# Reading a Minibinder Interface, One Variant at a Time

The target is a DUF7480 domain-containing protein from Kosakonia. The structures and binding outcomes here all come from a structure prediction model, not from experiments.

Target sequence: MMKNAFALLLPLLLAGCPMGDRINMRIAQSTVVNNQLCVSVDKPDAREKILAVSVWDYSTTHYVYEKSYATAPQLLEPGKCISGLEAFAFKEGNKYNVSVRTGLRSYEARFAVSKQGNRLVVSALKN

Starting design, an 89-residue minibinder: PPFIFDDPELQRAELIRQLHELILFGSEGSIDYLLRNLFHYARRVGRSRRRRRRVRRVVRRIRRRYARRASRRTIRRLFRALMRFVAAL

Predicted complex (target, then binder):
């Protein structure tokens, strides 16, 4: 059964975003820093600001985490780990899409999470 | 670019994600990519000509509705039916 919250948002959002996610989507990088998942963007536009970050879990087909920066937009700095993801516990064995949305576009990182002993390992998913 | 995973279950989950994004941020470009990926997914996992034809009809119906700027109520009904159809694949 579809999540009713998403169905209720449909009428408000069908006004259409002229930019569309397909033509304004770029790749974000996924790495591990200090045994934590790091998502970063190498080449943002100057003064590009983060408005939201969301985490999609491919195994459950649900968004499992979202953080809004709309009241205090954060600068998207080249190569810097996006703040706010440390609050989400990425599970070993799961696959995720992390979307970083700015006012200009979205940046998406798609990866699988595993462990090697106690060390977190991230592997980019193939297209 | 179209996003196609080799793993059928992963591709199905990605199609569902793209449907959620279409509902949130819809545009003509986004539905084109979703419909293309749905068609490719159906060809990979569908073993029946009947199921493949059914998927093709749904894809064509959605494109025609968008291209004709169908009413928002009609679009909502089609998107909900498509979500149920994709979830069942």
């Amino acid at each position: 059964m579809m999540k009713n919250a998403f169905a209720l948002l449909l009428p408000l959002l069908l006004a259409g975003c002229p930019m569309g996610d397909r033509i304004n989507m770029r790749i974000a990088q996924s790495t591990v820093v200090n045994n934590q998942l790091c998502v970063s963007v190498d080449k943002p536009d100057a003064r590009e600001k983060i408005l939201a970050v969301s985490v999609w879990d491919y195994s459950t087909t649900h968004y499992v985490y979202e953080k809004s920066y709309a009241t205090a937009p954060q600068l998207l700095e080249p190569g810097k780990c996006i703040s706010g993801l440390e609050a989400f516990a990425f599970k070993e064995g799961n696959k995720y899409n992390v979307s970083v949305r700015t006012g200009l576009r979205s940046y998406e990182a798609r990866f699988a999470v595993s462990k090697q002993g106690n060390r977190l390992v991230v592997s980019a998913l193939k297209n | 670019p179209p996003f196609i995973f080799d793993d059928p279950e992963l591709q199905r989950a990605e199609l569902i994600r793209q449907l959620h994004e279409l509902i949130l941020f819809g545009s003509e470009g986004s539905i084109d990519y979703l419909l293309r990926n749905l068609f490719h997914y159906a060809r990979r996992v569908g073993r029946s000509r009947r199921r493949r034809r059914r998927v093709r009809r749904v894809v064509r119906r959605i494109r025609r509705r968008y291209a004709r700027r169908a009413s928002r109520r009609t679009i909502r009904r089609l998107f909900r039916a498509l979500m149920r159809f994709v979830a069942a694949l």

In its predicted pose, the binder lays helix 1 across the target. Leu10, Ala13 and Glu14 meet the target's Tyr58, Ile16 and His20 meet its Trp56, and Arg17 forms a salt bridge with its Glu108. Ahead of the helix, loop residues Phe3 and Phe5 reach target residues Arg110, Leu125 and Asn127. Helix 2 adds Tyr33, against the target's Arg22. This is the first current lead.

## 1. Arg17 to Thr, His20 to Tyr, Ser30 to Leu

Q: On helix 1, Arg17 pairs with the target's Glu108 and His20 lies on its Trp56; Ser30, on helix 2, has no steady target contact. Does the Arg17 to Thr, His20 to Tyr, Ser30 to Leu variant represent a predicted improvement in binding to the target?

A: No, a large predicted regression; the lead stays. The model finds no pose it trusts, so new contacts can't be read. One likely factor is that Thr17 has no charge to offer Glu108, though three mutations came together.

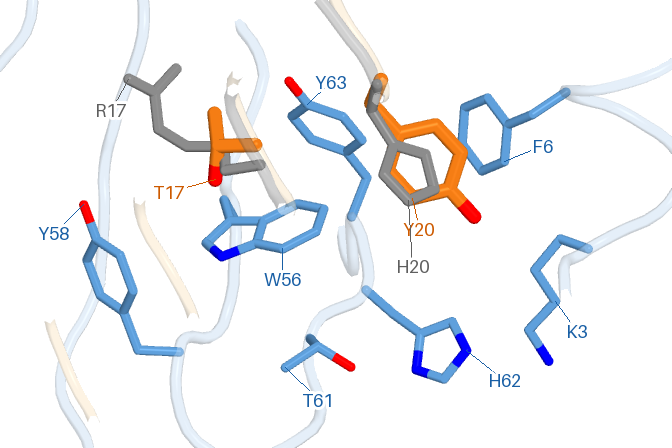
Arg17 to Thr and His20 to Tyr near target residues Trp56, Tyr58 and Tyr63, with old side chains gray, new ones orange and the target's blue. Throughout, dashed lines are the polar contacts of just the one model drawn; the text counts only contacts that most of the models share.

## 2. Ile4 to Val, Glu21 to Lys

Q: Loop residue Ile4 only grazes the target's Asn127, while Glu21 on helix 1 has a salt bridge with its Arg22 and sits near its like-charged Glu108. I'm tempted to drop Ile4 to Val with Glu21 to Lys from the panel. Would that mean missing a better predicted binder?

A: No, it is predicted to bind about the same, and the lead stays. Val4 still grazes Asn127. Lys21 now pairs with Glu108, and the binder's Glu28 gains a salt bridge with the target's Arg101, while Tyr33 loses Arg22. Perhaps one set of charge pairs simply replaces another.

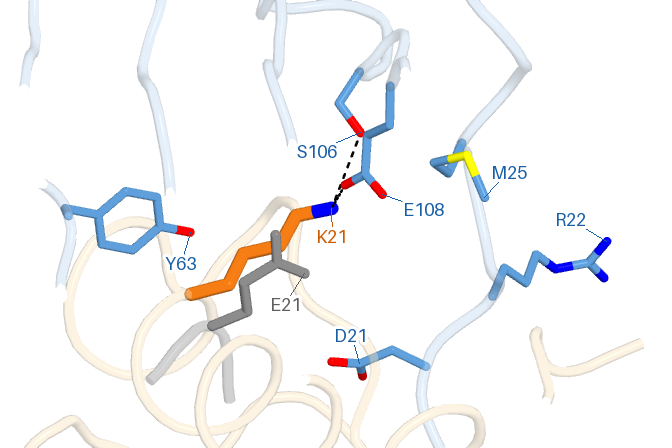
Glu21 to Lys near target residues Arg22 and Glu108.

## 3. Phe3 to Ala, Phe5 to Gln, Ala13 to Tyr

Q: Phe3 covers the target's Arg110 and Asn127, Phe5 covers its Tyr58 and Leu125, and Ala13 on helix 1 rests on Tyr58. Predicted gain, loss or no change from Phe3 to Ala, Phe5 to Gln and Ala13 to Tyr?

A: Loss, and a large one; the lead stays. Again no reliable pose emerges. Removing two aromatic rings from the loop probably costs hydrophobic contact, but a bulky Tyr13 could equally be to blame.

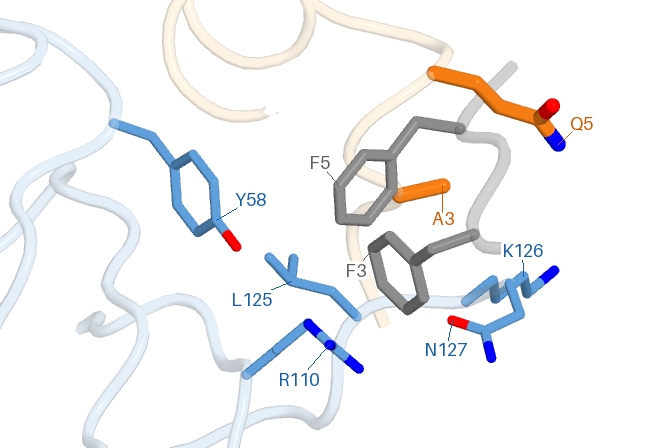
Phe3 to Ala and Phe5 to Gln near target residues Tyr58, Arg110 and Leu125.

## 4. Ile4 to Phe, Phe25 to Tyr

Q: Ile4 grazes the target's Asn127, and Phe25, late in helix 1, lies against its Arg101. If Ile4 to Phe and Phe25 to Tyr were made, would predicted binding to the target suffer?

A: No, it would hold steady, so the lead stays. Phe4 lightly meets target residues Lys126 and Asn127, while Phe3 lets go of Asn127. Tyr25 stays on Arg101, plausibly because it keeps the aromatic ring.

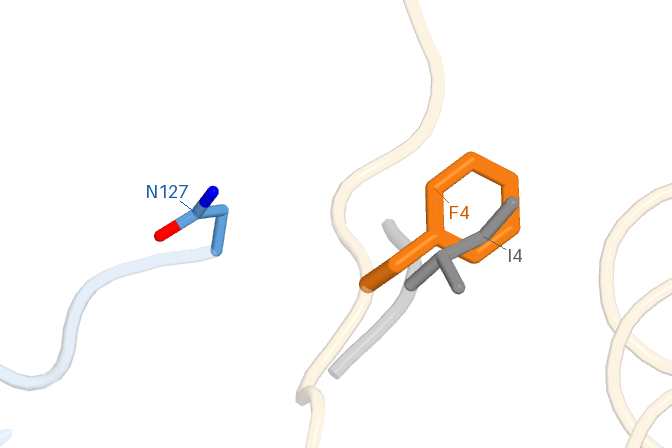
Ile4 to Phe beside target residue Asn127.

## 5. Ile16 to Leu, Gly29 to Glu

Q: Ile16 on helix 1 sits against the target's Trp56 and Thr61; Gly29, at the start of helix 2, just brushes its Arg22. Do Ile16 to Leu and Gly29 to Glu improve predicted complementarity at the interface with the target?

A: Yes, predicted binding improves greatly, and this variant becomes the current lead. Leu16 keeps both contacts and Glu29 grazes the target's Ile23. The pose shifts: His20 reaches the target's Tyr63, and Arg76 on helix 5 hydrogen-bonds to Thr61's side chain and backbone. Phe3 loses Asn127. The new polar contacts may explain the gain, but neither mutation can claim it alone.

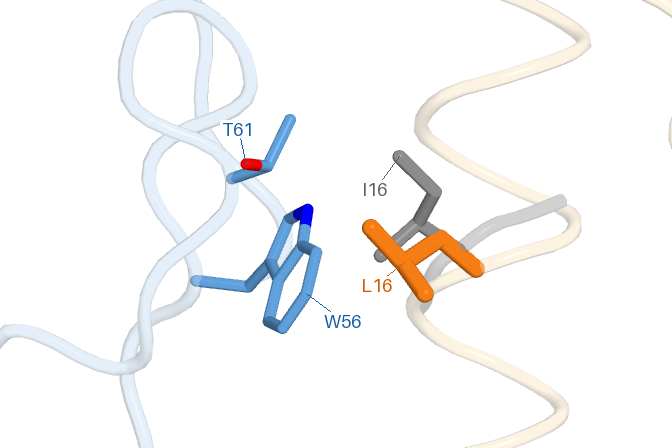
Ile16 to Leu against target residues Trp56 and Thr61.

## 6. Ile4 to Phe, Ser27 to Thr, Arg43 to Pro

Q: Ile4's backbone hydrogen-bonds to the target's Asn127, while Ser27 (loop) and Arg43 (helix 3) have no steady target contact. Does the Ile4 to Phe, Ser27 to Thr, Arg43 to Pro variant represent a predicted improvement in binding to the target?

A: Yes, a plain predicted improvement, and it becomes the current lead. Phe4 keeps the backbone hydrogen bond, Phe3 gains the target's Lys126, and the other two positions still touch nothing steadily. Contacts this similar don't really explain the gain.

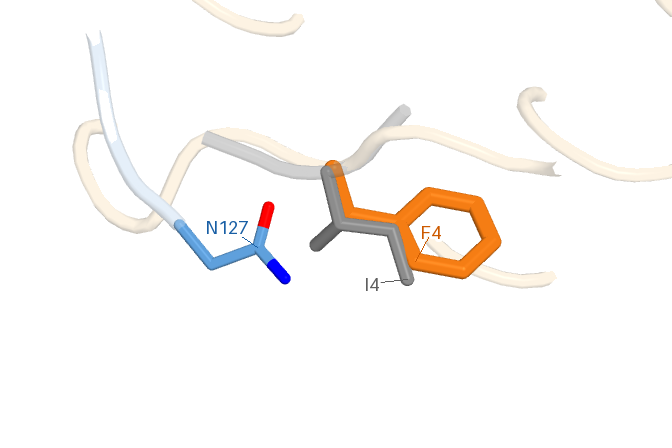
Ile4 to Phe beside target residue Asn127.

## 7. Phe25 to His, Arg63 to Tyr

Q: Phe25 rests on the target's Arg101; Arg63, on helix 4, has no steady target contact. I'm tempted to drop Phe25 to His with Arg63 to Tyr from the panel. Would that mean missing a better predicted binder?

A: Yes, keep it; it is predicted to bind better and becomes the current lead. His25 holds Arg101, and Arg72 on helix 5 gains the target's Tyr63. Yet Glu14 and Tyr33 both lose polar contacts with the target's Arg110, so the contacts leave the gain largely unexplained.

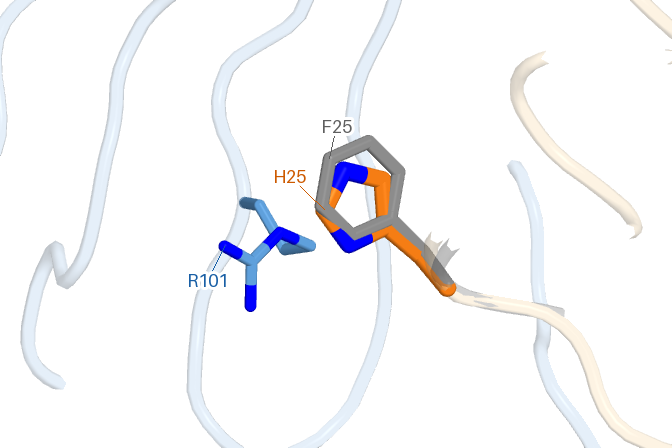
Phe25 to His against target residue Arg101.

## 8. Ala13 to Leu, Arg72 to His

Q: Ala13 lightly touches target residues Trp56, Tyr58 and Thr61. Arg72 covers the target's Tyr63 and forms a salt bridge with its Glu66. Predicted gain, loss or no change from Ala13 to Leu and Arg72 to His?

A: Loss, a large one, so the lead stays. Leu13 presses on Tyr58, and His72 hydrogen-bonds to Thr61's backbone and meets the target's His62. Phe3 leaves Leu125 and Lys126 for the target's Met25 and Ile27, and His20 loses Tyr63. The missing Glu66 salt bridge is a likely cost, though Leu13 may contribute.

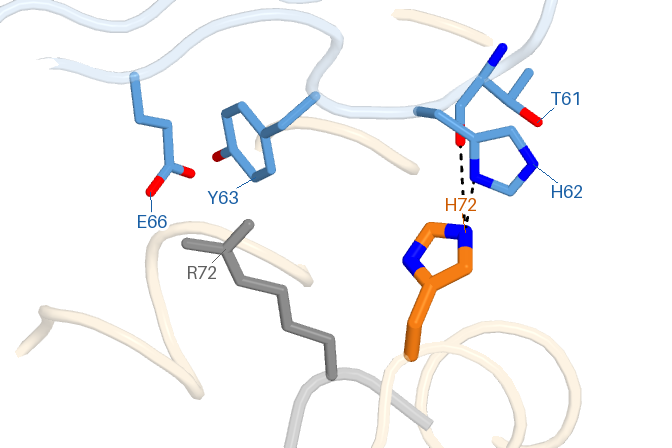
Arg72 to His near target residues Thr61, His62, Tyr63 and Glu66.

## 9. Leu10 to Met, Arg57 to Val, Arg61 to Thr

Q: Leu10, early in helix 1, sits on the target's Tyr58 and Lys95; Arg57 and Arg61, on helix 4, have no steady target contact. If Leu10 to Met, Arg57 to Val and Arg61 to Thr were made, would predicted binding to the target suffer?

A: No, it would hold steady; the lead stays. Met10 keeps both contacts, as might be expected of another flexible hydrophobic side chain. Glu29 loses the target's Arg22 without visible penalty.

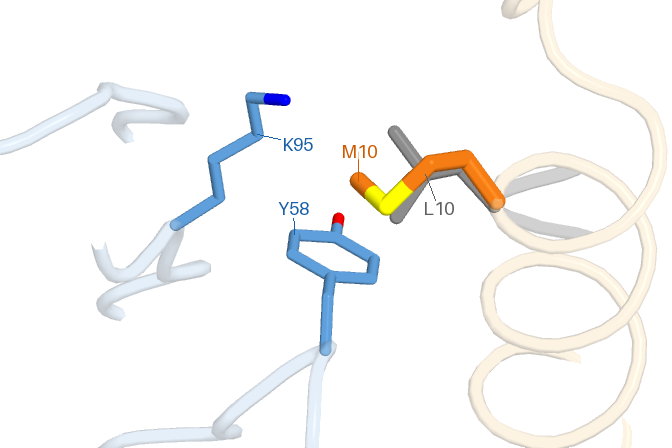
Leu10 to Met against target residues Tyr58 and Lys95.

## 10. Arg17 to Ser, His20 to Lys

Q: Arg17 touches the target's Trp56 and Asn97 and pairs with its Glu108, while His20 lies on Trp56 and Tyr63. Do Arg17 to Ser and His20 to Lys improve predicted complementarity at the interface with the target?

A: No, predicted binding worsens greatly, with no dependable pose; the lead stays. As with Thr17, an uncharged Ser17 cannot pair with Glu108. Position 20 changed both times too, so the blame may be shared.

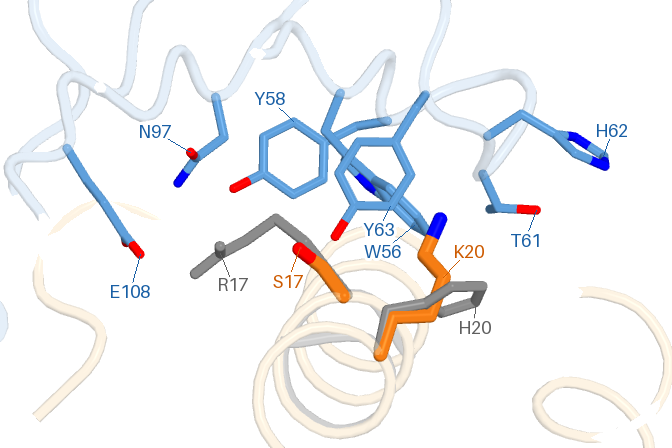
Arg17 to Ser and His20 to Lys near target residues Trp56, Tyr63 and Glu108.

## 11. Ala13 to Glu, Arg72 to His

Q: Ala13 makes only light contact with target residues Trp56, Tyr58 and Thr61, and Arg72 holds Tyr63 and Glu66. Does the Ala13 to Glu, Arg72 to His variant represent a predicted improvement in binding to the target?

A: No, a large predicted regression; the lead stays. Glu13 meets Tyr58 and Thr61, and His72 keeps Tyr63 but not the Glu66 salt bridge. Phe3 again leaves Leu125 and Lys126, even as Glu14 gains a salt bridge with the target's Arg110. The lost Glu66 pairing is again a fair suspect, but position 13 changed here as well.

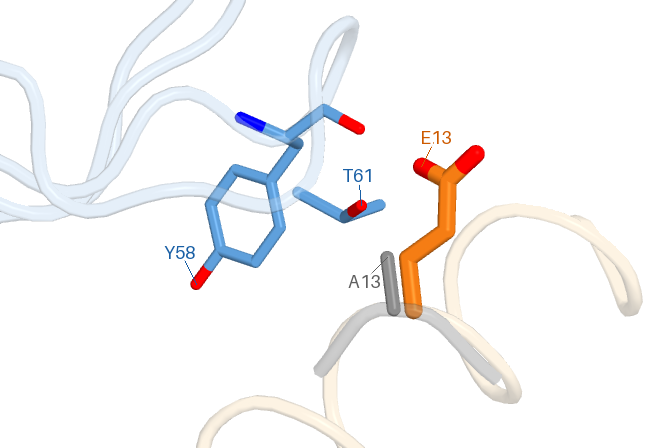
Ala13 to Glu near target residues Tyr58 and Thr61.

## 12. Phe5 to Asn, Arg57 to His

Q: Phe5 covers the target's Tyr58 and Leu125; Arg57 has no steady target contact. I'm tempted to drop Phe5 to Asn with Arg57 to His from the panel. Would that mean missing a better predicted binder?

A: No, it is predicted to bind about the same, and the lead stays. Asn5 only skims the target's Lys126, but Phe4 moves onto Tyr58, Leu125 and Arg110 as Phe3 gives up its contacts there. One aromatic ring seems to stand in for another.

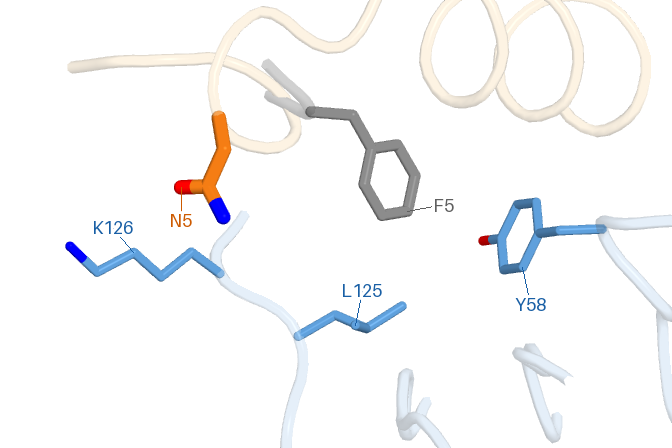
Phe5 to Asn near target residues Tyr58, Leu125 and Lys126.

## 13. Phe5 to Met, Val58 to Ile

Q: Phe5 sits on the target's Tyr58 and Leu125, and the binder's own Val58, on helix 4, has no steady target contact. Predicted gain, loss or no change from Phe5 to Met and Val58 to Ile?

A: No change; the lead stays. Met5 makes no steady contact, yet Phe4 again covers Tyr58 and Leu125, and Glu14 gains a salt bridge with the target's Arg110. Phe3 loses Arg110, Leu125 and Lys126. Phe4 probably compensates here too.

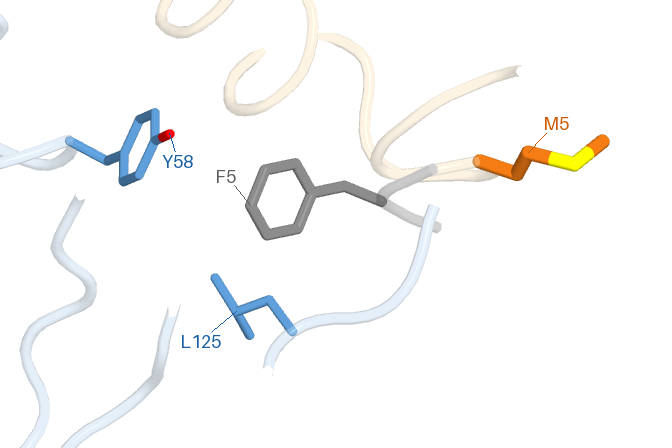
Phe5 to Met near target residues Tyr58 and Leu125.

## 14. Leu16 to Phe, Arg76 to Tyr

Q: Leu16 rests on the target's Trp56. Arg76 hydrogen-bonds to Thr61's side chain and backbone and covers the target's His62. If Leu16 to Phe and Arg76 to Tyr were made, would predicted binding to the target suffer?

A: Yes, it would suffer greatly; the lead stays. Phe16 holds Trp56 and adds Thr61, but Tyr76 has no steady contact. Arg72 turns to Thr61's backbone, losing Tyr63 and its Glu66 salt bridge. Losing helix 5's polar anchors probably outweighs new contacts from Glu14 and Tyr33 to the target's Arg110, though Phe16 isn't cleared.

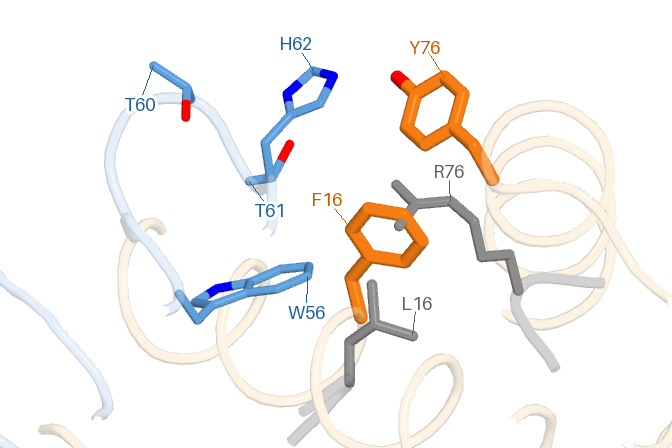
Leu16 to Phe and Arg76 to Tyr near target residues Trp56, Thr61 and His62.

## 15. His20 to Gln, His25 to Phe

Q: His20 lies on the target's Trp56 and Tyr63, and His25 on its Arg101. Do His20 to Gln and His25 to Phe improve predicted complementarity at the interface with the target?

A: No, predicted binding plainly worsens; the lead stays. Both new residues keep their predecessors' contacts, while Glu29 loses the target's Arg22. Gln20 lacks an aromatic ring to set against Trp56 and Tyr63, which may matter, but Phe25 could share the blame.

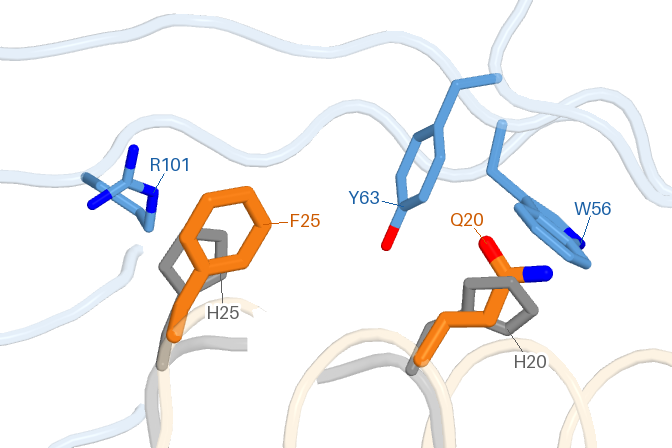
His20 to Gln and His25 to Phe near target residues Trp56, Tyr63 and Arg101.

## 16. Glu14 to Trp, Glu29 to Tyr

Q: Glu14 hydrogen-bonds to the target's Tyr58 but sits near its like-charged Glu108; Glu29 lies against its Arg22. Does the Glu14 to Trp, Glu29 to Tyr variant represent a predicted improvement in binding to the target?

A: No, a plain predicted regression; the lead stays. Trp14 covers Tyr58 and Arg110, and Tyr29 just grazes the target's Asp21. The extra aromatic surface may not repay the lost hydrogen bond, though the two mutations aren't separated.

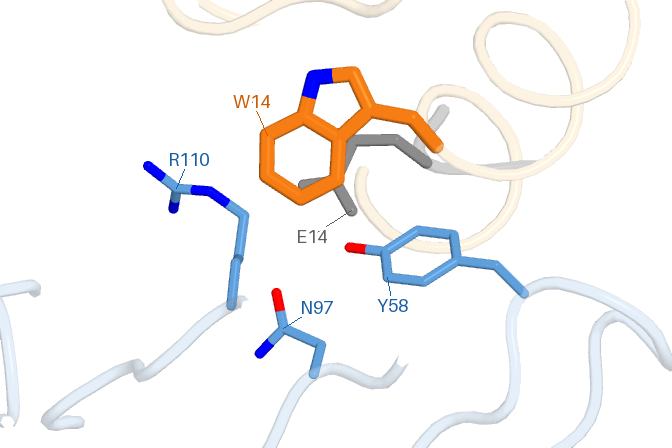
Glu14 to Trp near target residues Tyr58 and Arg110.

## 17. His20 to Phe, Arg61 to Trp

Q: His20 covers the target's Trp56 and Tyr63; Arg61 has no steady target contact. I'm tempted to drop His20 to Phe with Arg61 to Trp from the panel. Would that mean missing a better predicted binder?

A: No, it is predicted to bind about the same; the lead stays. Phe20 keeps both contacts, plausibly because it is still aromatic. Arg76 gains a hydrogen bond to the target's His62 as Arg72 loses Tyr63.

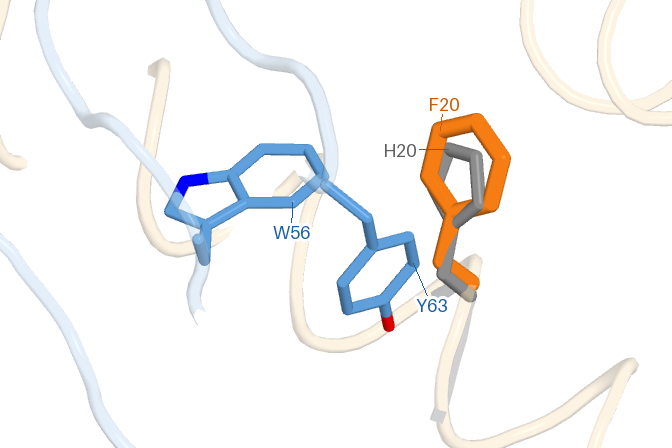
His20 to Phe against target residues Trp56 and Tyr63.

## 18. Leu24 to Ile, Tyr33 to Pro, Arg64 to Leu

Q: Leu24 on helix 1 brushes the target's Tyr63, Tyr33 on helix 2 covers its Met25, and Arg64 on helix 4 has no steady target contact. Predicted gain, loss or no change from Leu24 to Ile, Tyr33 to Pro and Arg64 to Leu?

A: No change; the lead stays. Ile24 still brushes Tyr63, and Pro33 only grazes the target's Ile23. Tyr33's contact at this edge therefore seems to contribute little.

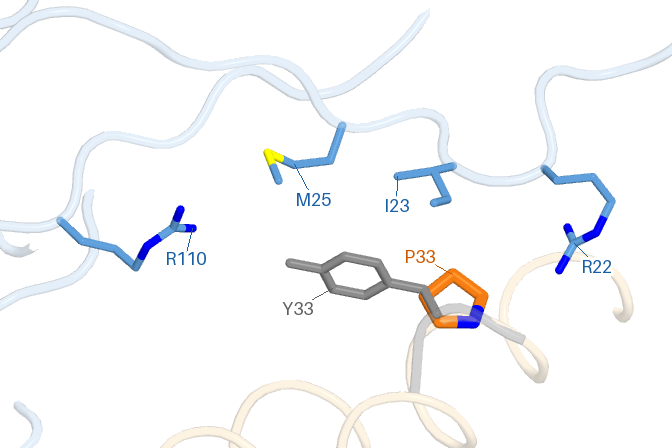
Tyr33 to Pro near target residues Arg22, Ile23 and Met25.

## 19. Leu16 to Gln, Val58 to Leu

Q: Leu16 sits on the target's Trp56, and the binder's Val58 has no steady target contact. If Leu16 to Gln and Val58 to Leu were made, would predicted binding to the target suffer?

A: No, it would hold steady; the lead stays. Gln16 keeps Trp56, perhaps because its length is similar to Leu's. Leu24 gains the target's Tyr63, while Phe3 loses Leu125 and Lys126 and Glu29 loses Arg22.

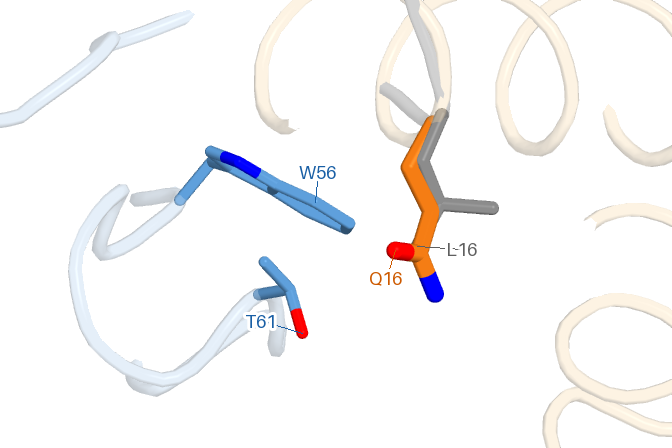
Leu16 to Gln near target residues Trp56 and Thr61.

## The overall best

The best predicted binder is the lead set by Phe25 to His with Arg63 to Tyr, which also carries Ile4 to Phe, Ile16 to Leu, Ser27 to Thr, Gly29 to Glu and Arg43 to Pro. Its predicted binding is far better than the starting design's.

Final design: PPFFFDDPELQRAELLRQLHELILHGTEESIDYLLRNLFHYAPRVGRSRRRRRRVRRVVRRIYRRYARRASRRTIRRLFRALMRFVAAL

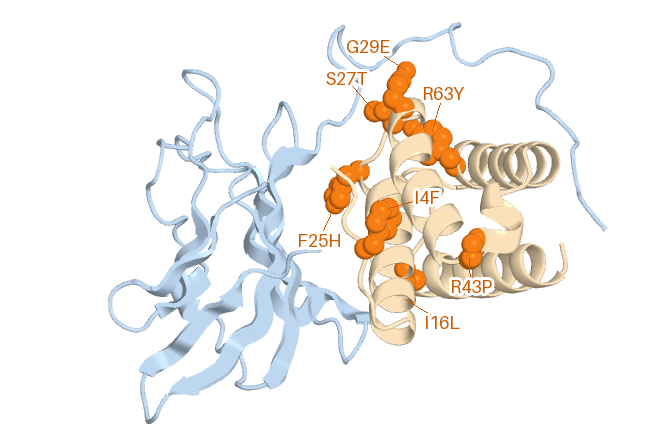
The whole final complex, with the target pale blue, the binder pale orange and the side chains that differ from the start shown as orange spheres.

## What this target wants from a binder

The predictions favor a positively charged residue at binder position 17, facing the target's Glu108: both small, uncharged replacements came with large losses, though position 20 changed each time. At position 20, they favor an aromatic side chain against the target's Trp56 and Tyr63. His and Phe do about equally well, Gln and Lys appeared in weaker variants, and Tyr's one failure came alongside the loss of Arg17.

On helix 5, Arg72 and Arg76 look worth keeping for the target's Glu66 and Thr61. Every variant that replaced either fared far worse, always with a second mutation on helix 1. Glu14's hydrogen bond to the target's Tyr58 also seems better kept than traded for a bulky Trp.

The loop needs aromatic cover over the target's Tyr58 and Leu125, but not necessarily from position 5, since Phe4 can take over. Position 10 accepts Leu or Met, and position 16 accepts Leu or Gln. Position 33 appears forgiving. His25 belongs to the best design, though its own share of the gain is unproven.

What to avoid, on these predictions, is stripping charge from Arg17, Arg72 or Arg76, thinning out the loop's aromatics together, or enlarging Ala13, which never appeared in a successful variant but was never tested alone.